# Mutating a minibinder against a bacterial four helix bundle protein

The target is a four helix bundle protein from bacteria, possibly one domain of it.

Target sequence: MFDFENLEVYKKAKAFNAAVNRSVLRIETLDGVTKNQLRRASLSIVLNIAEGTSRFSKPDRRNFCVIARGSVFECVAVFDILKDNGQLSPEEFTTLYATAEEMSKMLFAMIRNLEN

Starting binder: QNLTLEEFEELIERGKEAAEEEKAAGGDAEDMDDLIEALDYLLEFFEQTGLSPVALAAMRDIMVMYGMGDAFEEILEEFNQ

Folding the sequences together gives this model.
Amino acid sequence: MFDFENLEVYKKAKAFNAAVNRSVLRIETLDGVTKNQLRRASLSIVLNIAEGTSRFSKPDRRNFCVIARGSVFECVAVFDILKDNGQLSPEEFTTLYATAEEMSKMLFAMIRNLEN
Amino acid sequence: QNLTLEEFEELIERGKEAAEEEKAAGGDAEDMDDLIEALDYLLEFFEQTGLSPVALAAMRDIMVMYGMGDAFEEILEEFNQ
């Protein structure tokens, strides 16, 4: 078992990615370009957290966390657009937003702890 | 075991082939197309960041998410022969 597998933020990122894939990416009116953008952004969170926590140098770990957090923001921005367009319900948006906000806060704390 | 990027690319290609085979066998075409896109992104990610032990763990997790965990284990077993 890799060290990153026990991180709460990693577990949340995996659950978030699964939720996006099972619900948001299944929206019938979702165009292919937006679908691919969201798939990549959601996976980027998972991969950058895992890669960052496996790196040895603090600057490398910090950079991967920064990228992961940016990908969280990208997902939220897409969700907000989909909500405004009526493609994502306010209730679904609120649930996804809460998880994204938790991840963003955890990543921010990790980034601050990796500052030299 | 030192996995090379070329070897990882081969594993990814086998994963995509398994997804196409599953689709041809009557599996969910949308799920398999999504899996193929996810595998493409995974290869792109490690091409840009450099290969690490995360790569195989990530590929396994992605394939499991789409119900293709057994296919992943078979691919890995064949690779290690």
């Amino acid at each position: 078992m890799f060290d990153f597998e026990n991180l709460e933020v990693y577990k949340k990122a995996k659950a978030f990615n699964a939720a996006v894939n099972r619900s948001v990416l299944r929206i019938e009116t979702l165009d292919g370009v937006t679908k691919n953008q969201l798939r990549r952004a959601s996976l980027s969170i998972v991969l950058n957290i895992a890669e960052g926590t496996s790196r040895f140098s603090k600057p490398d770990r910090r950079n991967f966390c920064v990228i992961a957090r940016g990908s969280v923001f990208e997902c939220v921005a897409v969700f907000d657009i989909l909500k405004d367009n009526g493609q994502l319900s306010p209730e679904e948006f609120t649930t996804l937003y809460a998880t994204a906000e938790e991840m963003s806060k955890m990543l921010f704390a990790m980034i601050r702890n990796l500052e030299n | 075991q030192n996995l090379t990027l070329e070897e990882f690319e081969e594993l990814i290609e086998r994963g995509k082939e398994a997804a196409e085979e599953e689709k041809a066998a009557g599996g969910d075409a949308e799920d398999m197309d999504d899996l193929i896109e996810a595998l493409d992104y995974l290869l792109e990610f490690f091409e840009q960041t450099g290969l690490s032990p995360v790569a195989l763990a990530a590929m396994r997790d992605i394939m499991v998410m789409y119900g293709m965990g057994d296919a992943f284990e078979e691919i890995l077993e064949e690779f290690n022969q």

Every structure and binding effect described here is predicted by computation, not measured.

1. Q: What does D34E, in binder helix 2, do to the starting design, our first parent? A: The mutant ranks far worse. Both acids form salt bridges with target K35 and R39, but glutamate loses the packing against R39, and binder T49 leaves target F64. The right charge is apparently not enough if the side chain is too long.

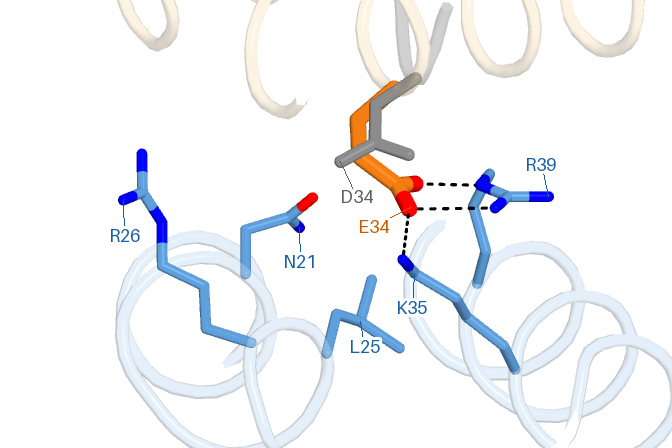
D34E near target K35 and R39, with the old side chain gray, the new one orange and target residues blue. Only one of the repeated predictions is pictured each time, with dashes for its possible hydrogen bonds; the text counts only contacts that most of the models share.

2. Q: How does L42D, also in helix 2, fare? A: It is predicted to bind far more weakly. Binder L42 rests against target L47, whereas the mutant has no reliable docked position. Burying a carboxylate against leucine is probably costly.

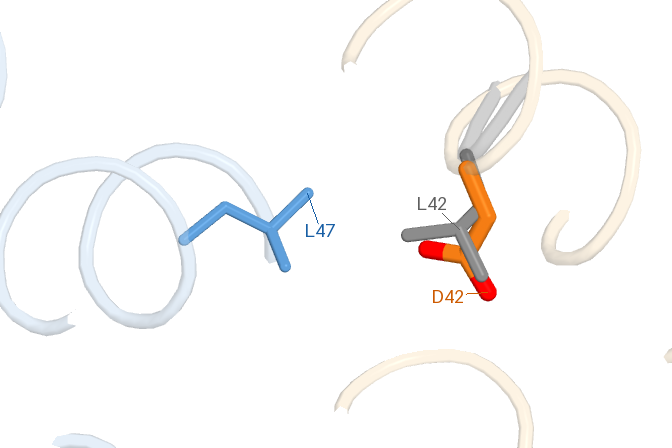
L42D laid onto the parent's pose, beside target L47.

3. Q: What if Y41D and E44S in helix 2 join T49S in the following loop and I62V in helix 3? A: The predicted effect is strongly negative. In the parent, Y41 covers target R40, L43, S44 and L47, while E44 pairs with target R40, T49 meets target R55 and F64, and I62 touches target L43. With all four shortened, no convincing complex forms, and the blame cannot be divided.

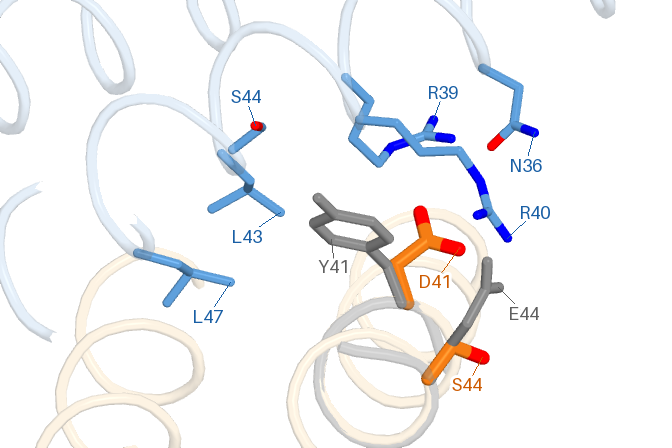
Y41D and E44S on the parent's pose, near target R40, L43, S44 and L47.

4. Q: And E30Y, D34T and Y41D, with V54H in helix 3? A: This mutant also ranks far worse, and its placement is uncertain. It removes two acids paired with target K35 and the binder's Y41 ring, and puts histidine where valine met target A50. Lost charge pairing and disturbed packing may both contribute.

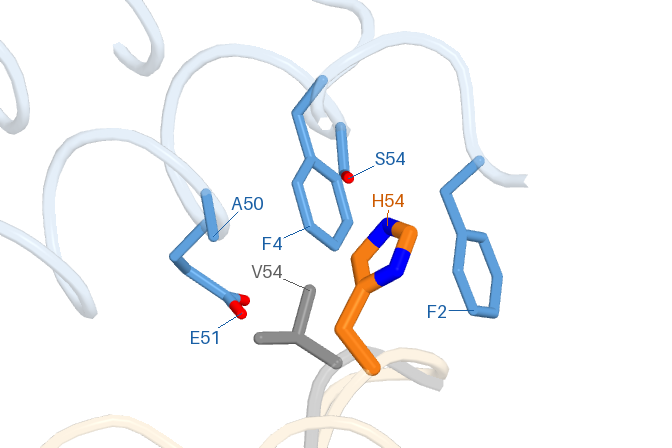
V54H on the parent's pose, near target A50, E51 and S54.

5. Q: What comes of pairing Y41Q with I62W? A: The pair underperforms badly in silico. Both original residues touch target L43, and the mutant finds no dependable fit. Glutamine may be too polar for this patch, or tryptophan too bulky.

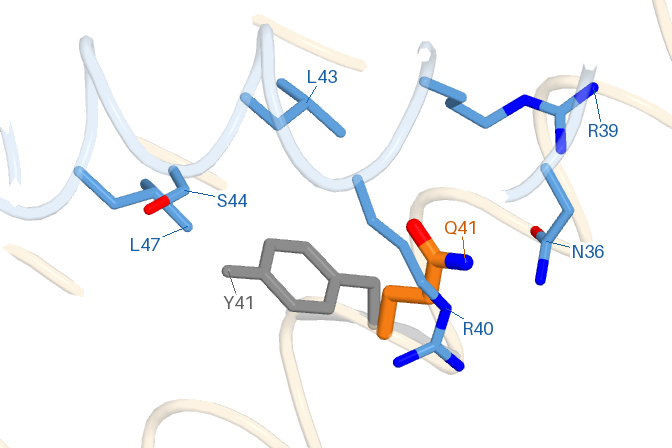
Y41Q on the parent's pose, facing target R40, L43 and L47.

6. Q: What does A38W do in helix 2? A: It ranks worse. Alanine only grazes target R39 and L43; tryptophan presses against both and reaches target N17, N21 and L25. Binder M65 gains target N21, but Y41 loses target S44 and L47, and T49 loses target F64. The large ring seems to win local contacts by unseating others.

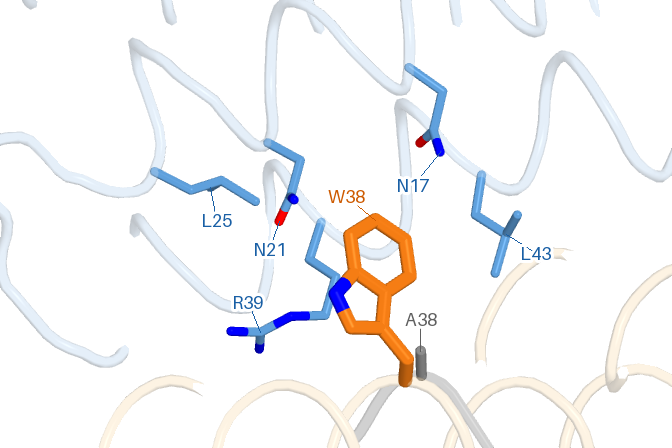
A38W among target N17, N21, L25, R39 and L43.

7. Q: How about D34Y, L42W and F45I, plus A57Y in helix 3? A: Predicted binding is far weaker, with no trustworthy arrangement. The binder's D34 salt bridges disappear, as does the F45 ring lying across target L47, N48 and E51. The new aromatics may also crowd the places where binder L42 met target L47 and A57 met target F2.

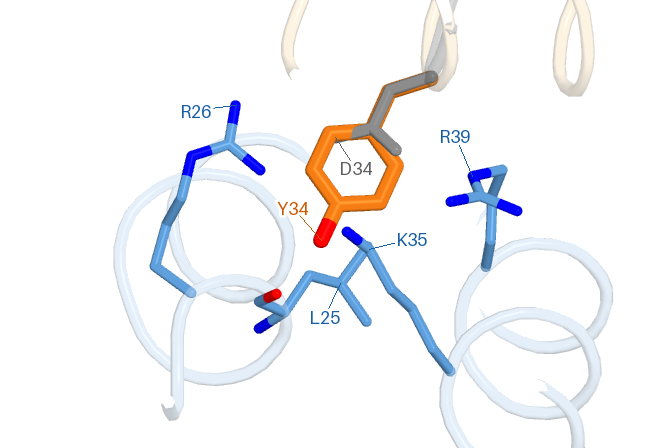
D34Y on the parent's pose, near target R26, K35 and R39.

8. Q: What happens with E37D and Y41R, a helical turn apart? A: The mutant ranks far worse and cannot be placed reliably. Binder E37 had lain against target R39, and Y41 against target R40 and the nearby leucines. Another arginine there plausibly brings repulsion, though its effect is not isolated.

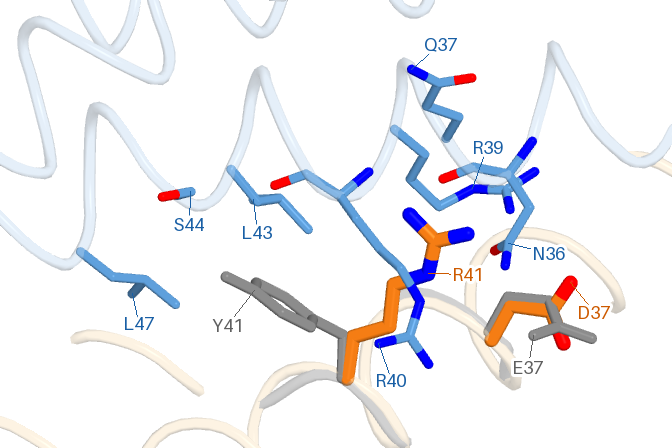
Y41R and E37D on the parent's pose, near target R39, R40 and L43.

9. Q: What about A38N, with A55R in helix 3? A: The mutant ranks better and becomes the parent. Asparagine settles against target R39 and L43, which alanine hardly reached, and binder P53 gains target S54. The binder's new R55 has no lasting target contact. A modest side chain may fill the space at 38 without tryptophan's disruption, but either mutation could be responsible.

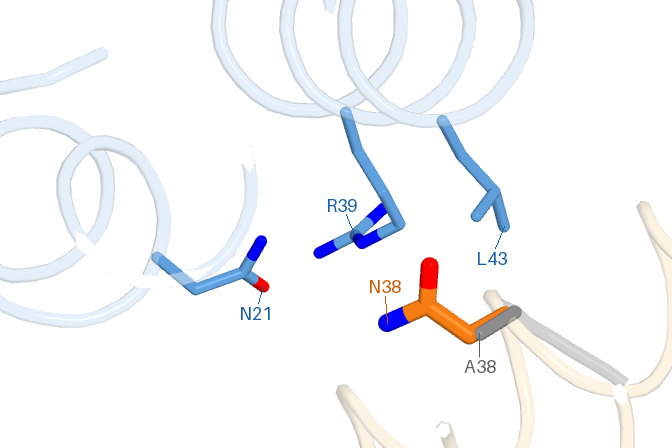
A38N beside target N21, R39 and L43.

10. Q: How do E37L and A57P fare alongside the loop mutations T49K and L51Q? A: The predicted effect is positive, and all four are carried forward. Binder L37 keeps the packing against target R39. K49 gives up threonine's backbone hydrogen bond to target R55, keeps target F64 and adds target E51, whose charge may suit lysine. P57 rests on target F2 and F4, where the parent's alanine only brushed F4, while Q51 has no steady partner. No single mutation can be credited.

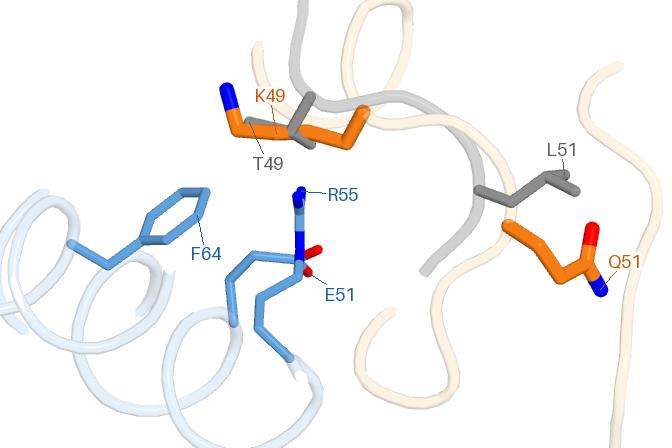
T49K and L51Q near target E51, R55 and F64.

11. Q: What do Y41K and the helix 3 mutation A58S do to this parent? A: They make it rank far worse, with no clear binding mode. Tyrosine had covered target R40, L43 and L47, while alanine only skimmed L47. Both replacements bring polar groups to a greasy patch, and lysine may also repel target R40.

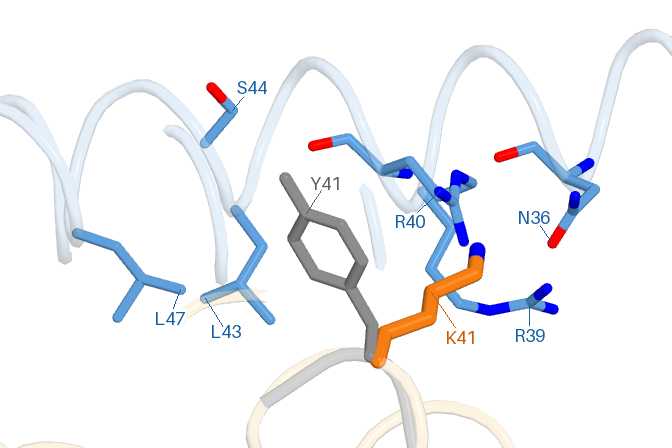
Y41K on the parent's pose, facing target R40, L43 and L47.

12. Q: And Y41I, with M65S in helix 3? A: The ranking is about the same, so the parent stays. Isoleucine keeps target R40 and L43 and trades L47 for R39. Serine loses methionine's contacts with target A18 and N21. Also gone are the binder's D34 salt bridge to target K35 and its N38 and Y66 hydrogen bonds to target N21. Position 41 may need hydrophobic bulk more than the ring itself.

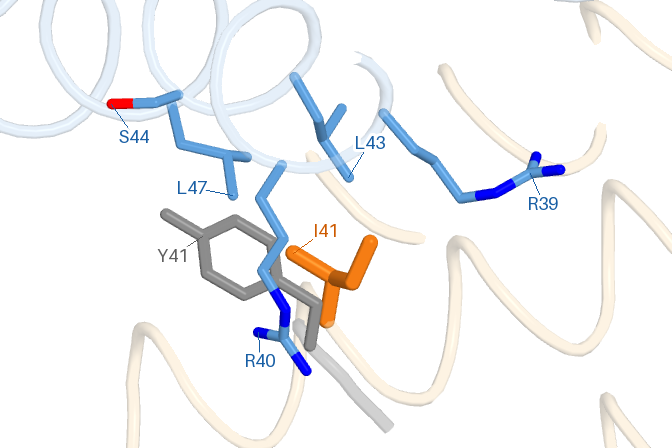
Y41I near target R39, R40, L43 and L47.

13. Q: What follows from D34T, L37K, N38H and E44A, all in helix 2? A: The mutant is predicted to bind far more weakly, and its position is unresolved. It loses the acids that paired with target R26, K35, R39 and R40, and sets lysine where leucine met R39. Histidine replaces an asparagine that hydrogen-bonded to target N21. A poorer charge match is a likely cause.

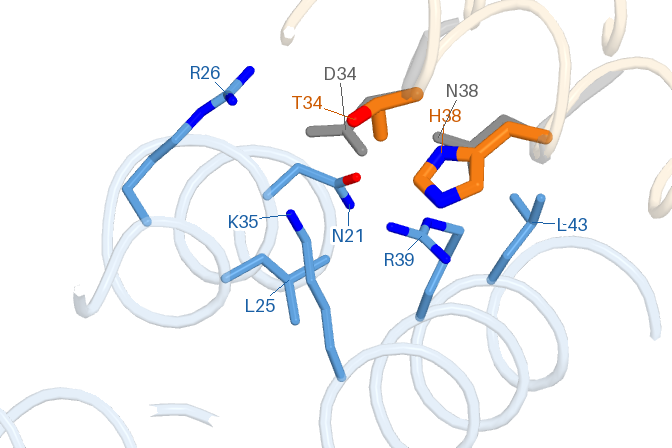
N38H and D34T on the parent's pose, near target N21, R26, K35 and R39.

14. Q: What of E44R and F46A, late in helix 2? A: The predicted effect is strongly negative. Neither new residue holds a target contact, so the salt bridge to target R40 and one contact with target L47 vanish. Binder F45 also slips off target E51. Charge reversal and lost hydrophobic surface could each matter.

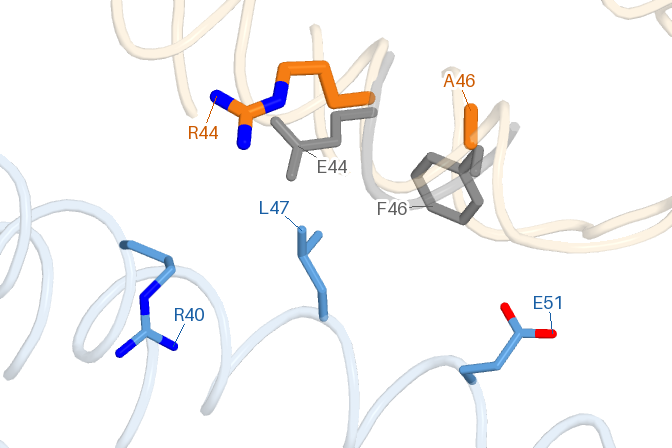
F46A and E44R near target R40, L47 and E51.

15. Q: How do L37K, L42M and F45Q combine with D61E in helix 3? A: They underperform greatly in silico, leaving no credible complex. In the parent, L37 meets target R39, L42 and F45 share target L47, and D61 engages target Y10 and K14. Lysine beside arginine and the loss of an aromatic ring are plausible culprits, though the milder substitutions are not cleared.

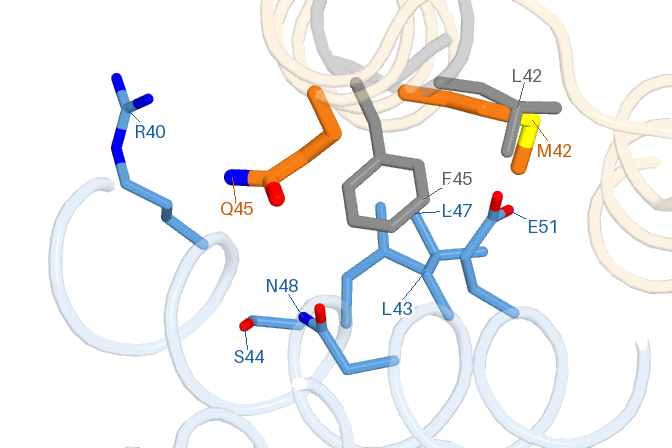
F45Q and L42M near target L47, N48 and E51.

16. Q: What does L3V do in the binder's N-terminal loop? A: It outperforms the parent in silico and replaces it. Neither leucine nor valine holds any contact with the target, and binder N38 loses its hydrogen bond to target N21. The contacts do not explain this gain.

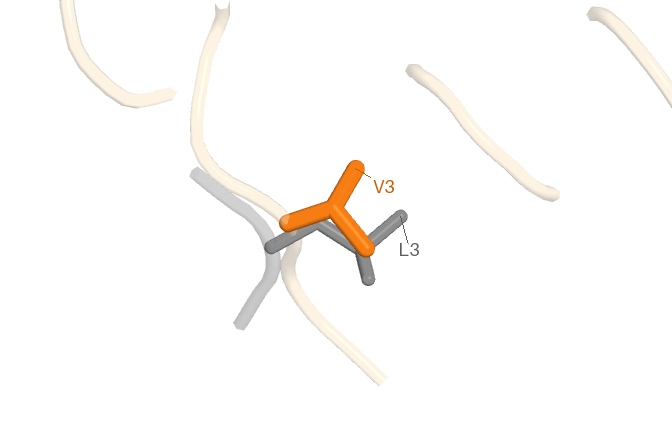
L3V, with no target residue close enough to be drawn.

17. Q: What is the effect of D31E, early in helix 2? A: The mutant ranks far worse. Glutamate keeps the salt bridge to target R26 and even adds packing there, while binder K49 loses target E51. The extra length may shift the binder, but these changes hardly account for so large a drop.

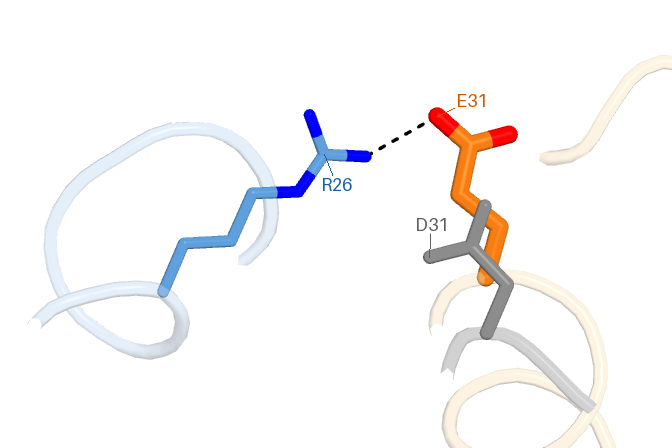
D31E beside target R26.

18. Q: How does D34L fare together with F45M? A: Predicted binding is far weaker, and no docking is convincing. Leucine cannot replace aspartate's salt bridges to target R26, K35 and R39, and flexible methionine may cover target L47, N48 and E51 less well than a flat ring.

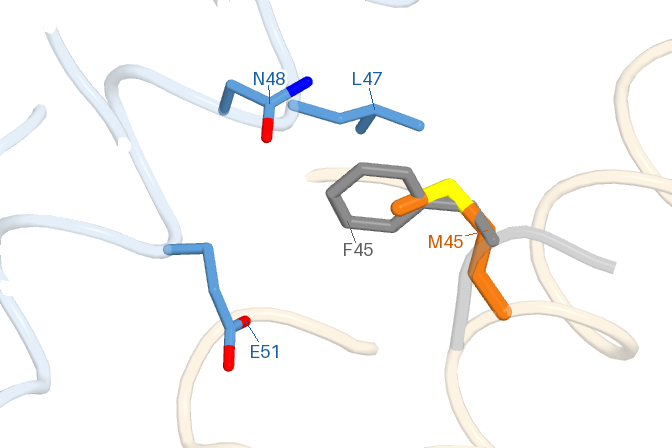
F45M near target L47, N48 and E51.

The best design is mutant 16, which carries L3V, E37L, A38N, T49K, L51Q, A55R and A57P. It ranks far better than the start, and its interface is predicted with confidence.

Final binder: QNVTLEEFEELIERGKEAAEEEKAAGGDAEDMDDLILNLDYLLEFFEQKGQSPVRLPAMRDIMVMYGMGDAFEEILEEFNQ

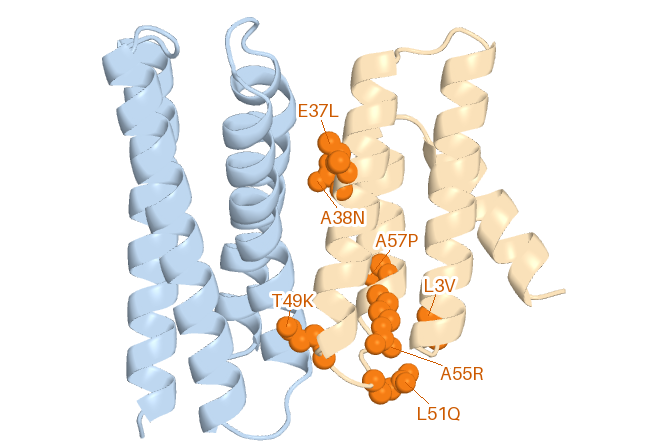
The final complex, with the target pale blue, the binder pale orange and side chains that differ from the start as orange spheres.

What does this target want from a binder? The predictions favor a helix 2 that offers acids at 30, 31, 34 and 44 to target R26, K35, R39 and R40, with aspartate preferred over glutamate at 31 and 34. They also favor hydrophobic cover for target L43 and L47, supplied by binder Y41, L42, F45, F46 and I62; isoleucine appears tolerable at 41. Around this core, the best design sets L37 and a modest N38 against target R39, K49 against target E51 and F64, and D61 against target K14.

The predictions disfavor aspartate at binder position 42 and tryptophan at 38. Judging only from combined mutations, they also argue against charged or strongly polar replacements at 41, positive charge at 37 or 44, and giving up the rings at 45 and 46.